Designing a minibinder against thioredoxin

Around its active site, thioredoxin offers a binder an awkward mixture of exposed nonpolar side chains, backbone groups open to hydrogen bonding, and flanking arginines. The chemical problem is to cover the greasy parts without stranding polar atoms away from water.

The target: MAGYIELTEQNFEETIKSGVVMVDFWAPWCGPCRMIAPVIDKLAEDYAGKAKICKVNTDEQQDLASKFGIRSIPTIYFYKNGEKVDEMIGAANEQAFKEKIDGLL

The starting minibinder, 90 residues long: QLRRYLSPEFKYLIKKRVTEENIKRVVEIIVDYQRTGDFDLFMEDARELLRDIGVSLKEDNDVIDAIFLIYDEKKDFSEKYEEEYEKELQ

The two are predicted to dock like this:
Amino acid sequence: MAGYIELTEQNFEETIKSGVVMVDFWAPWCGPCRMIAPVIDKLAEDYAGKAKICKVNTDEQQDLASKFGIRSIPTIYFYKNGEKVDEMIGAANEQAFKEKIDGLL
Amino acid sequence: QLRRYLSPEFKYLIKKRVTEENIKRVVEIIVDYQRTGDFDLFMEDARELLRDIGVSLKEDNDVIDAIFLIYDEKKDFSEKYEEEYEKELQ
């Protein structure tokens, strides 16, 4: 079982409204998304109990992707207590993800 | 317009030049990134590999898509080598 939370239209708002939340917008056909997927899995394990590590499959959740105007993937949003406070676009060093999360804890 | 594709011309060039040696290099740079998180090194190695086979791509996402195109060309071979390489890194 993957350690990340899969987000849909139905659970998105409830999930992001409290705590530190990282949301990875991705798709199965996306090379850069495939590249970072194991890093996202590791973050979900490393930050269990500290931050919610989440993914949105944009092929399955096209309305969510449209709502936020997602035009390239991966796109990563960071929330704190319901407020979007940061984002990253594209693949990146693992340390960059960690620094974003740690800065919000 | 969320989707991104390599042009048919680049796909053709890449597929024509895939070798088992190139696949092993691709597997190693993917696995090394997954263990280290070093995106800059991944991109450096990926661009070097593509240049060695005569392909130069401007956008980072296109480079990464090309790496996975090579991996997928002989996927059973790639997966088997990946298992072998991961064991060596223990």

Every structure and outcome here is predicted from a modelled interface rather than measured. Each trial makes a mutation in the best design so far, called the reference.

1. Q: Does D65E make the binder stick better? A: Yes, predicted binding improves greatly, and the mutation is kept. In the binder's helix 4, both Asp65 and Glu65 hydrogen-bond to the backbone of target Gly31, but the longer glutamate may reach it more comfortably. Elsewhere, binder Tyr5 gains contact with target Pro32, while binder Tyr33 loses its hydrogen bond to the target's Ala92 backbone.

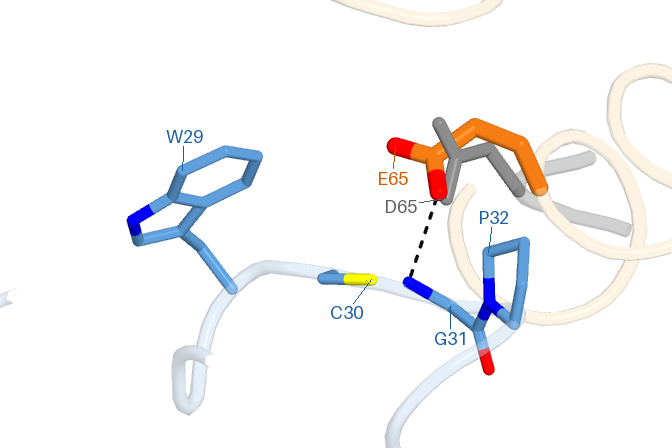
D65E beside target Trp29, Cys30, Gly31 and Pro32, with the old side chain gray, the new one orange and target residues blue. In every panel, a dashed line is a polar contact in that particular model; some don't hold up in repeat predictions, and the text doesn't count them.

2. Q: Following L2Y, how does the binder compare with the reference? A: It is predicted to bind far worse, so leucine stays. In the binder's opening loop, Leu2 nestles against target Trp29, Ile70, Arg71 and Ile73. Tyrosine keeps these neighbours and hydrogen-bonds to target Thr58, but binder Arg4 loses touch with target Trp29. The larger ring may displace the loop.

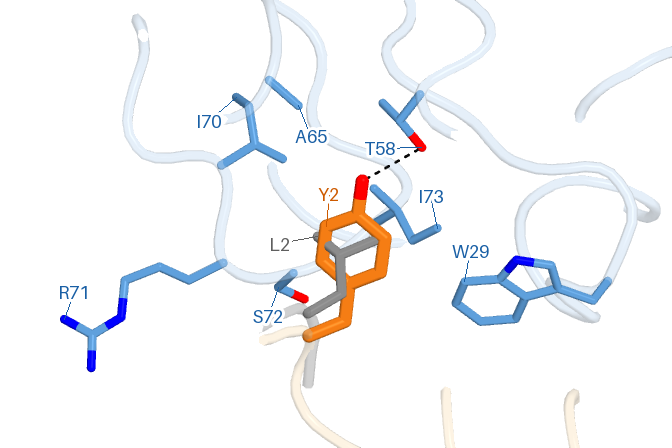
L2Y among target Trp29, Thr58, Ile70, Arg71 and Ile73.

3. Q: How does the N61L variant compare in affinity? A: Its predicted affinity falls short of the reference, and it is dropped. Binder Asn61, in helix 4, touches target Pro32 and hydrogen-bonds to the target's Ala91 backbone. Leucine keeps only the proline contact. That polar link appears to matter, since hydrogen bonds gained by binder Tyr33, Gly37 and Phe39 do not compensate.

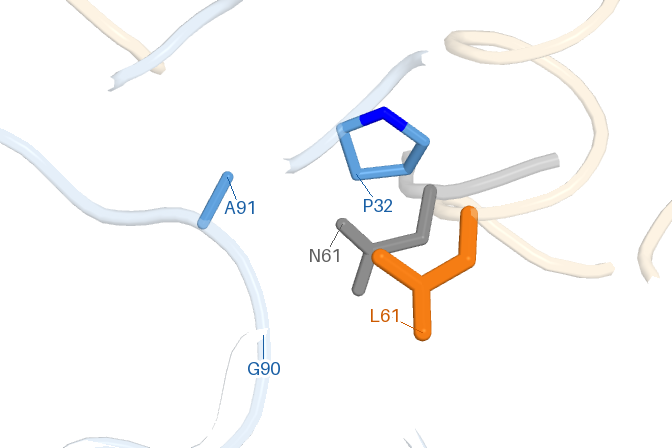
N61L near target Pro32, Gly90 and Ala91.

4. Q: Is binding better after F68Y, or not? A: Better, the prediction says, and this becomes the reference. Either ring, projecting from binder helix 4, lies against target Gly31, Arg34 and Met35. The added hydroxyl might suit the polar surroundings of the arginine, but no new hydrogen bond appears, and the contacts leave the gain unexplained.

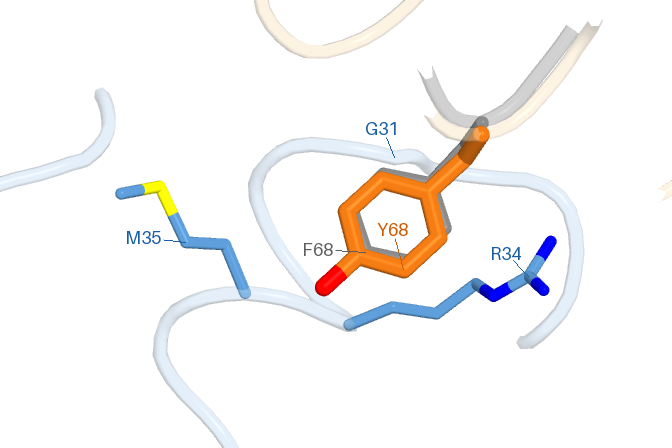
F68Y beside target Gly31, Arg34 and Met35.

5. Q: Is the Y33I variant a stronger or weaker binder than the reference? A: Much weaker, as modelled, so tyrosine stays. Binder Tyr33, in helix 2, rests against target Met35, as does isoleucine. The contacts alone do not explain the drop, though a broad aromatic ring may suit methionine better than a short, branched side chain.

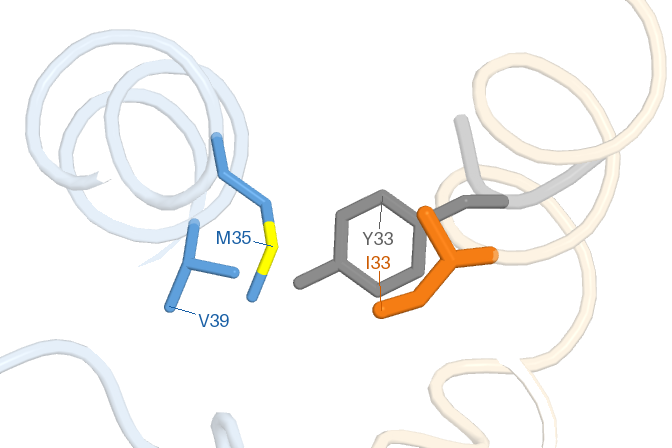
Y33I near target Met35 and Val39.

6. Q: Does L2I raise binding? A: It doesn't; predicted binding is flat, and the reference stands. In the opening loop, isoleucine still meets target Trp29, Ile70 and Ile73, while trading target Arg71 for Thr58. This patch seems to accept either shape of medium-sized nonpolar side chain.

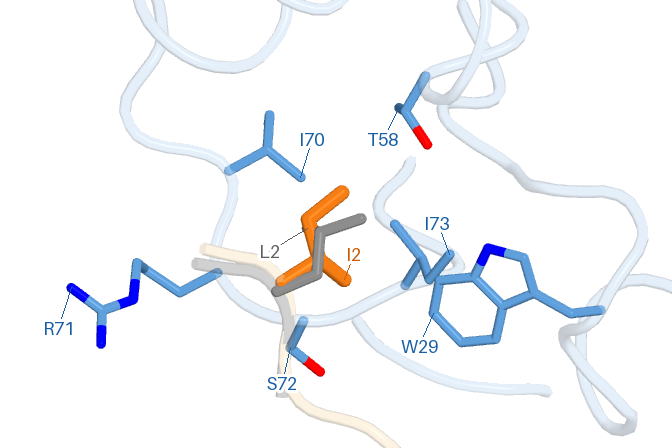
L2I among target Trp29, Thr58, Ile70, Arg71 and Ile73.

7. Q: Does Y5L help the binder stick to the target? A: No, it makes predicted binding much worse and is discarded. Tyr5, also in the binder's opening loop, touches target Pro32 and Ile73 and hydrogen-bonds to the latter's backbone. Leucine retains only the proline contact, probably because it lacks both the ring's reach and the hydroxyl.

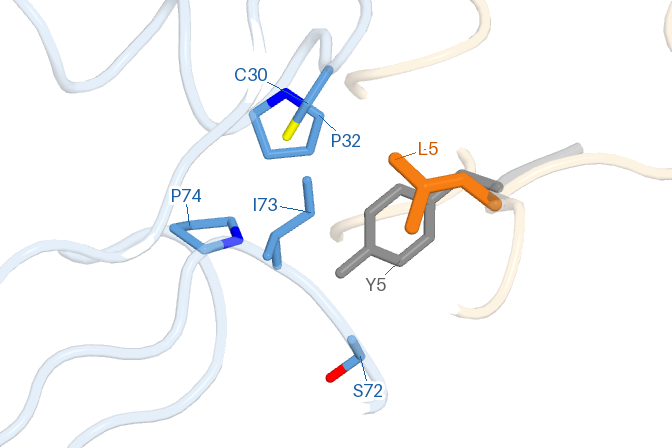
Y5L near target Pro32, Ser72, Ile73 and Pro74.

8. Q: Following L2Y, now with binder Tyr68 in place, how does the design compare? A: It is predicted to bind worse than the reference, so leucine remains. Tyrosine keeps leucine's partners, and both touches and hydrogen-bonds to target Thr58. This time binder Tyr5 stops nestling against target Ile73, again suggesting that bulk here disturbs the rest of the loop.

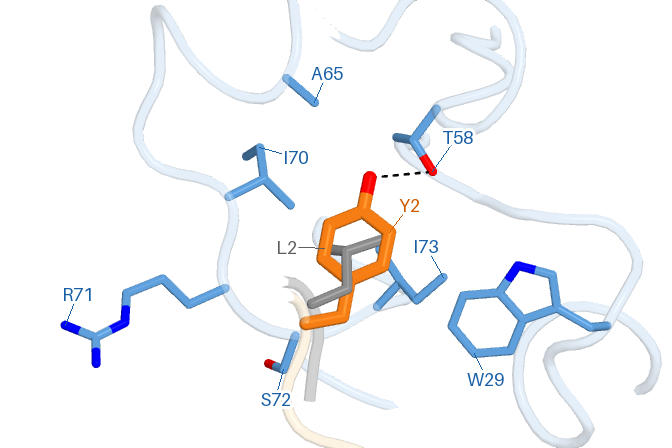
L2Y with target Trp29, Thr58 and Ile70 through Ile73.

9. Q: How does the affinity of the E65D variant compare? A: It falls short of the reference in the model, and glutamate stays. Restoring the original aspartate in helix 4 preserves the hydrogen bond to target Gly31 and adds contact with target Pro32. The charge is the same, so the difference plausibly comes from side-chain length.

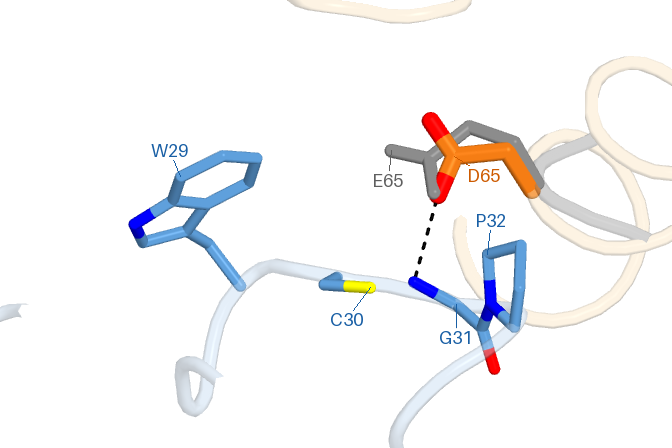
E65D beside target Trp29 through Pro32.

10. Q: Is binding better after Y68E, or not? A: It is predicted to be far worse, and the mutation is rejected. Binder Tyr68 covers target Gly31, Arg34 and Met35, whereas the glutamate variant cannot be placed reliably, leaving its contacts unknown. An acid might seem a natural partner for arginine, but the aromatic surface appears to matter more.

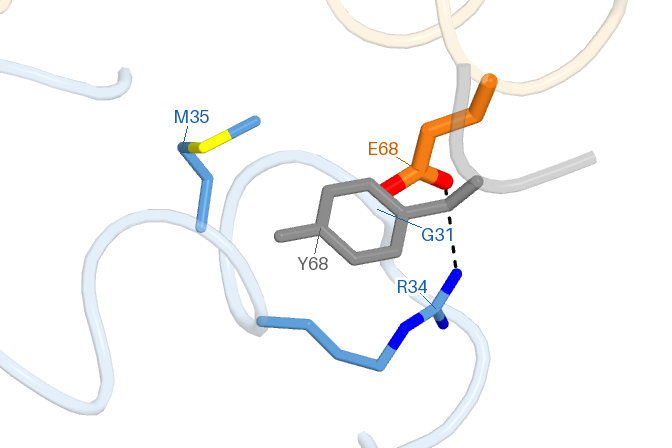
Y68E with target Gly31, Arg34 and Met35.

11. Q: Is the Y33L variant stronger or weaker than the reference? A: Weaker, by prediction, so it is set aside. Leucine keeps tyrosine's contact with target Met35, but binder Tyr5 no longer rests against target Ile73, nor binder Phe39 against target Ala92. With both leucine and isoleucine trailing, this helix 2 position seems to need something tyrosine supplies, perhaps its ring.

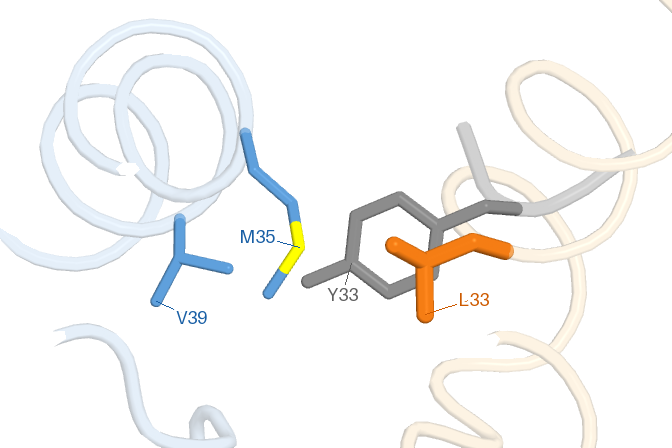
Y33L near target Met35 and Val39.

12. Q: Does G37L raise binding? A: It does, by a large predicted margin, and it is carried forward. Binder Gly37, in the loop between helices 2 and 3, has no consistent contact with the target in the reference. Leucine reaches target Pro38 and Val39, probably burying nonpolar helix surface that glycine leaves uncovered.

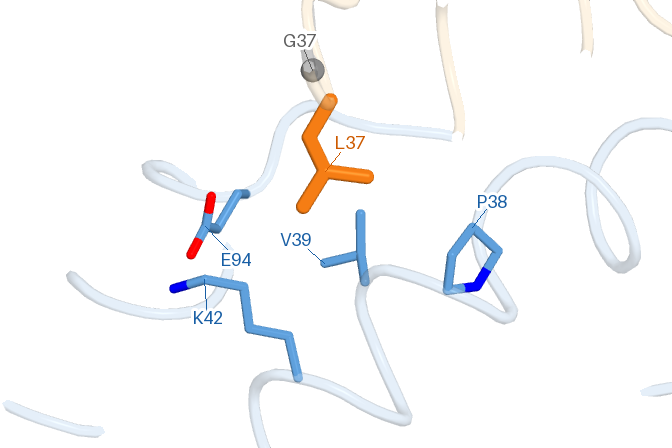
G37L near target Pro38, Val39, Lys42 and Glu94.

13. Q: Does E65R make the binder stick better? A: No, it worsens predicted binding and is not kept. Arginine touches target Pro32 but gives up glutamate's hydrogen bond to the target's Gly31 backbone, probably because its side chain cannot act as an acceptor. The binder's opening loop also changes partners: Leu2 gains target Thr58, Arg3 replaces Arg4 against target Trp29 and loses its backbone bond to target Arg71, and Tyr5 leaves target Pro32.

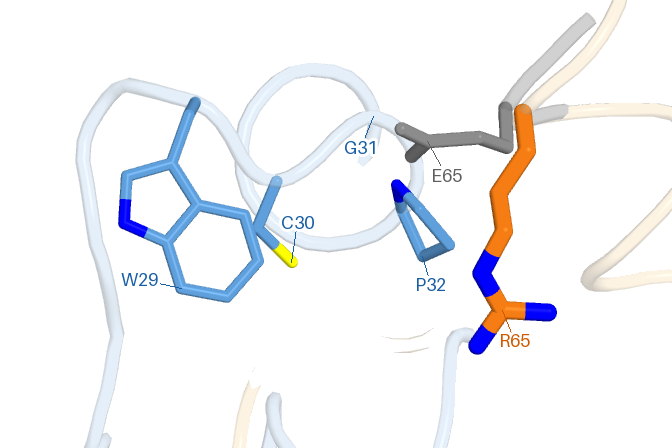
E65R beside target Trp29 through Pro32.

14. Q: Following Q1N, how does the binder compare? A: It is expected to bind comparably, and the reference is unchanged. At the tip of the binder's opening loop, glutamine and asparagine both only graze target Arg71, so shortening the side chain presumably disturbs little.

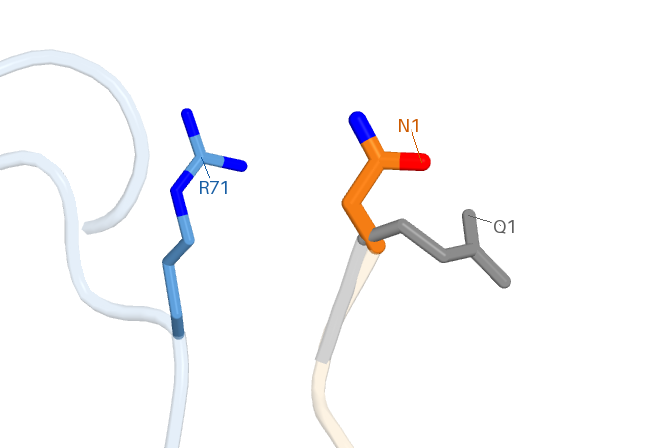
Q1N near target Arg71.

15. Q: Where does the E65N variant stand in affinity? A: It is computed to fall short of the reference, so glutamate remains. Like aspartate, asparagine keeps the hydrogen bond to target Gly31 and adds contact with target Pro32. Having that bond is evidently not enough; glutamate's reach, and possibly its charge, may make it more favorable.

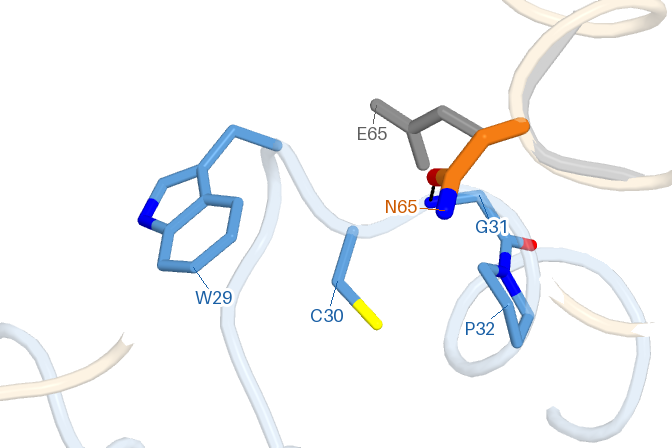
E65N beside target Trp29 through Pro32.

16. Q: Is binding better after Y5F, or not? A: No, modelled binding is worse, and tyrosine stays. Phenylalanine preserves the ring's contacts with target Pro32 and Ile73, but loses the hydrogen bonds to target Ser72 and the Ile73 backbone. Since only the hydroxyl is removed, that group appears to help anchor the loop.

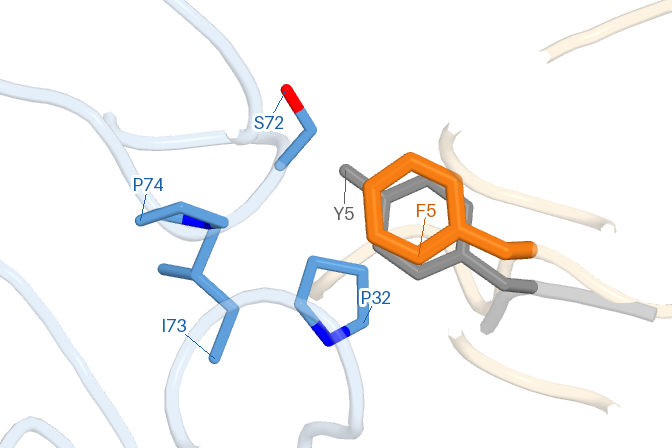
Y5F near target Pro32, Ser72, Ile73 and Pro74.

17. Q: Is the R3Y variant a stronger or weaker binder? A: Neither; it is predicted to be about on par, so arginine stays. Both residues link the opening loop's backbone to that of target Arg71, a hydrogen bond that needs no particular side chain. Tyrosine also touches target Ser72, and binder Leu37 reaches target Lys42, without evident benefit.

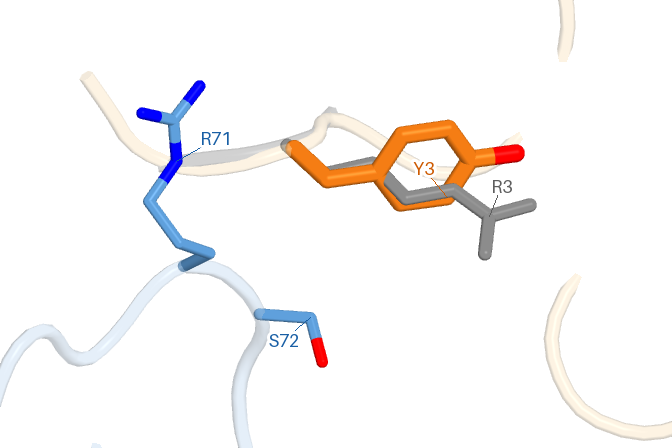
R3Y beside target Arg71 and Ser72.

The best design overall carries G37L/D65E/F68Y. It is predicted to bind far better than the start, with a confidently modelled interface.

Its sequence: QLRRYLSPEFKYLIKKRVTEENIKRVVEIIVDYQRTLDFDLFMEDARELLRDIGVSLKEDNDVIEAIYLIYDEKKDFSEKYEEEYEKELQ

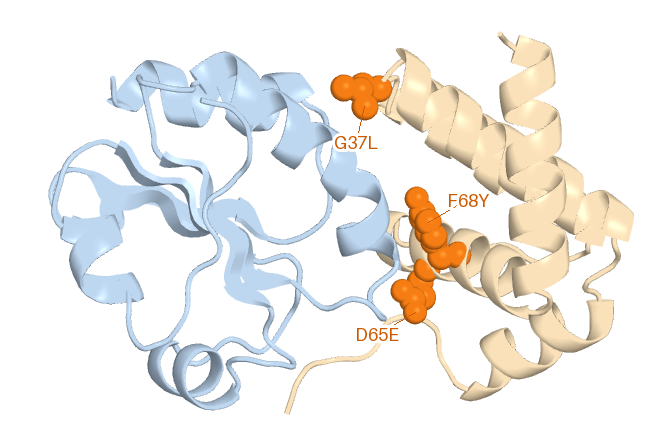
The final complex, with the target pale blue, the binder pale orange and the G37L/D65E/F68Y side chains as orange spheres.

So what does thioredoxin want from a binder? The predictions favor nonpolar cover that fits: leucine or isoleucine at binder position 2 beside target Trp29, leucine at 37 over target Pro38 and Val39, and tyrosines at 33 and 68 around target Met35. Binder Phe39, Phe42 and Ile64 also surround that methionine, and binder Asp72 forms a salt bridge with target Arg34, though no trial tests these positions.

They also favor polar groups that meet the target's backbone: binder Tyr5 at target Ile73, binder Asn61 at target Ala91, and binder Glu65 at target Gly31. Binder positions 1 and 3 tolerate the mutations tried. The binder changes to avoid, on these predictions, are a bulky tyrosine at 2, loss of the hydroxyl at 5, branched aliphatic residues at 33, leucine at 61, a shorter or positively charged side chain at 65, and an acid in place of the ring at 68.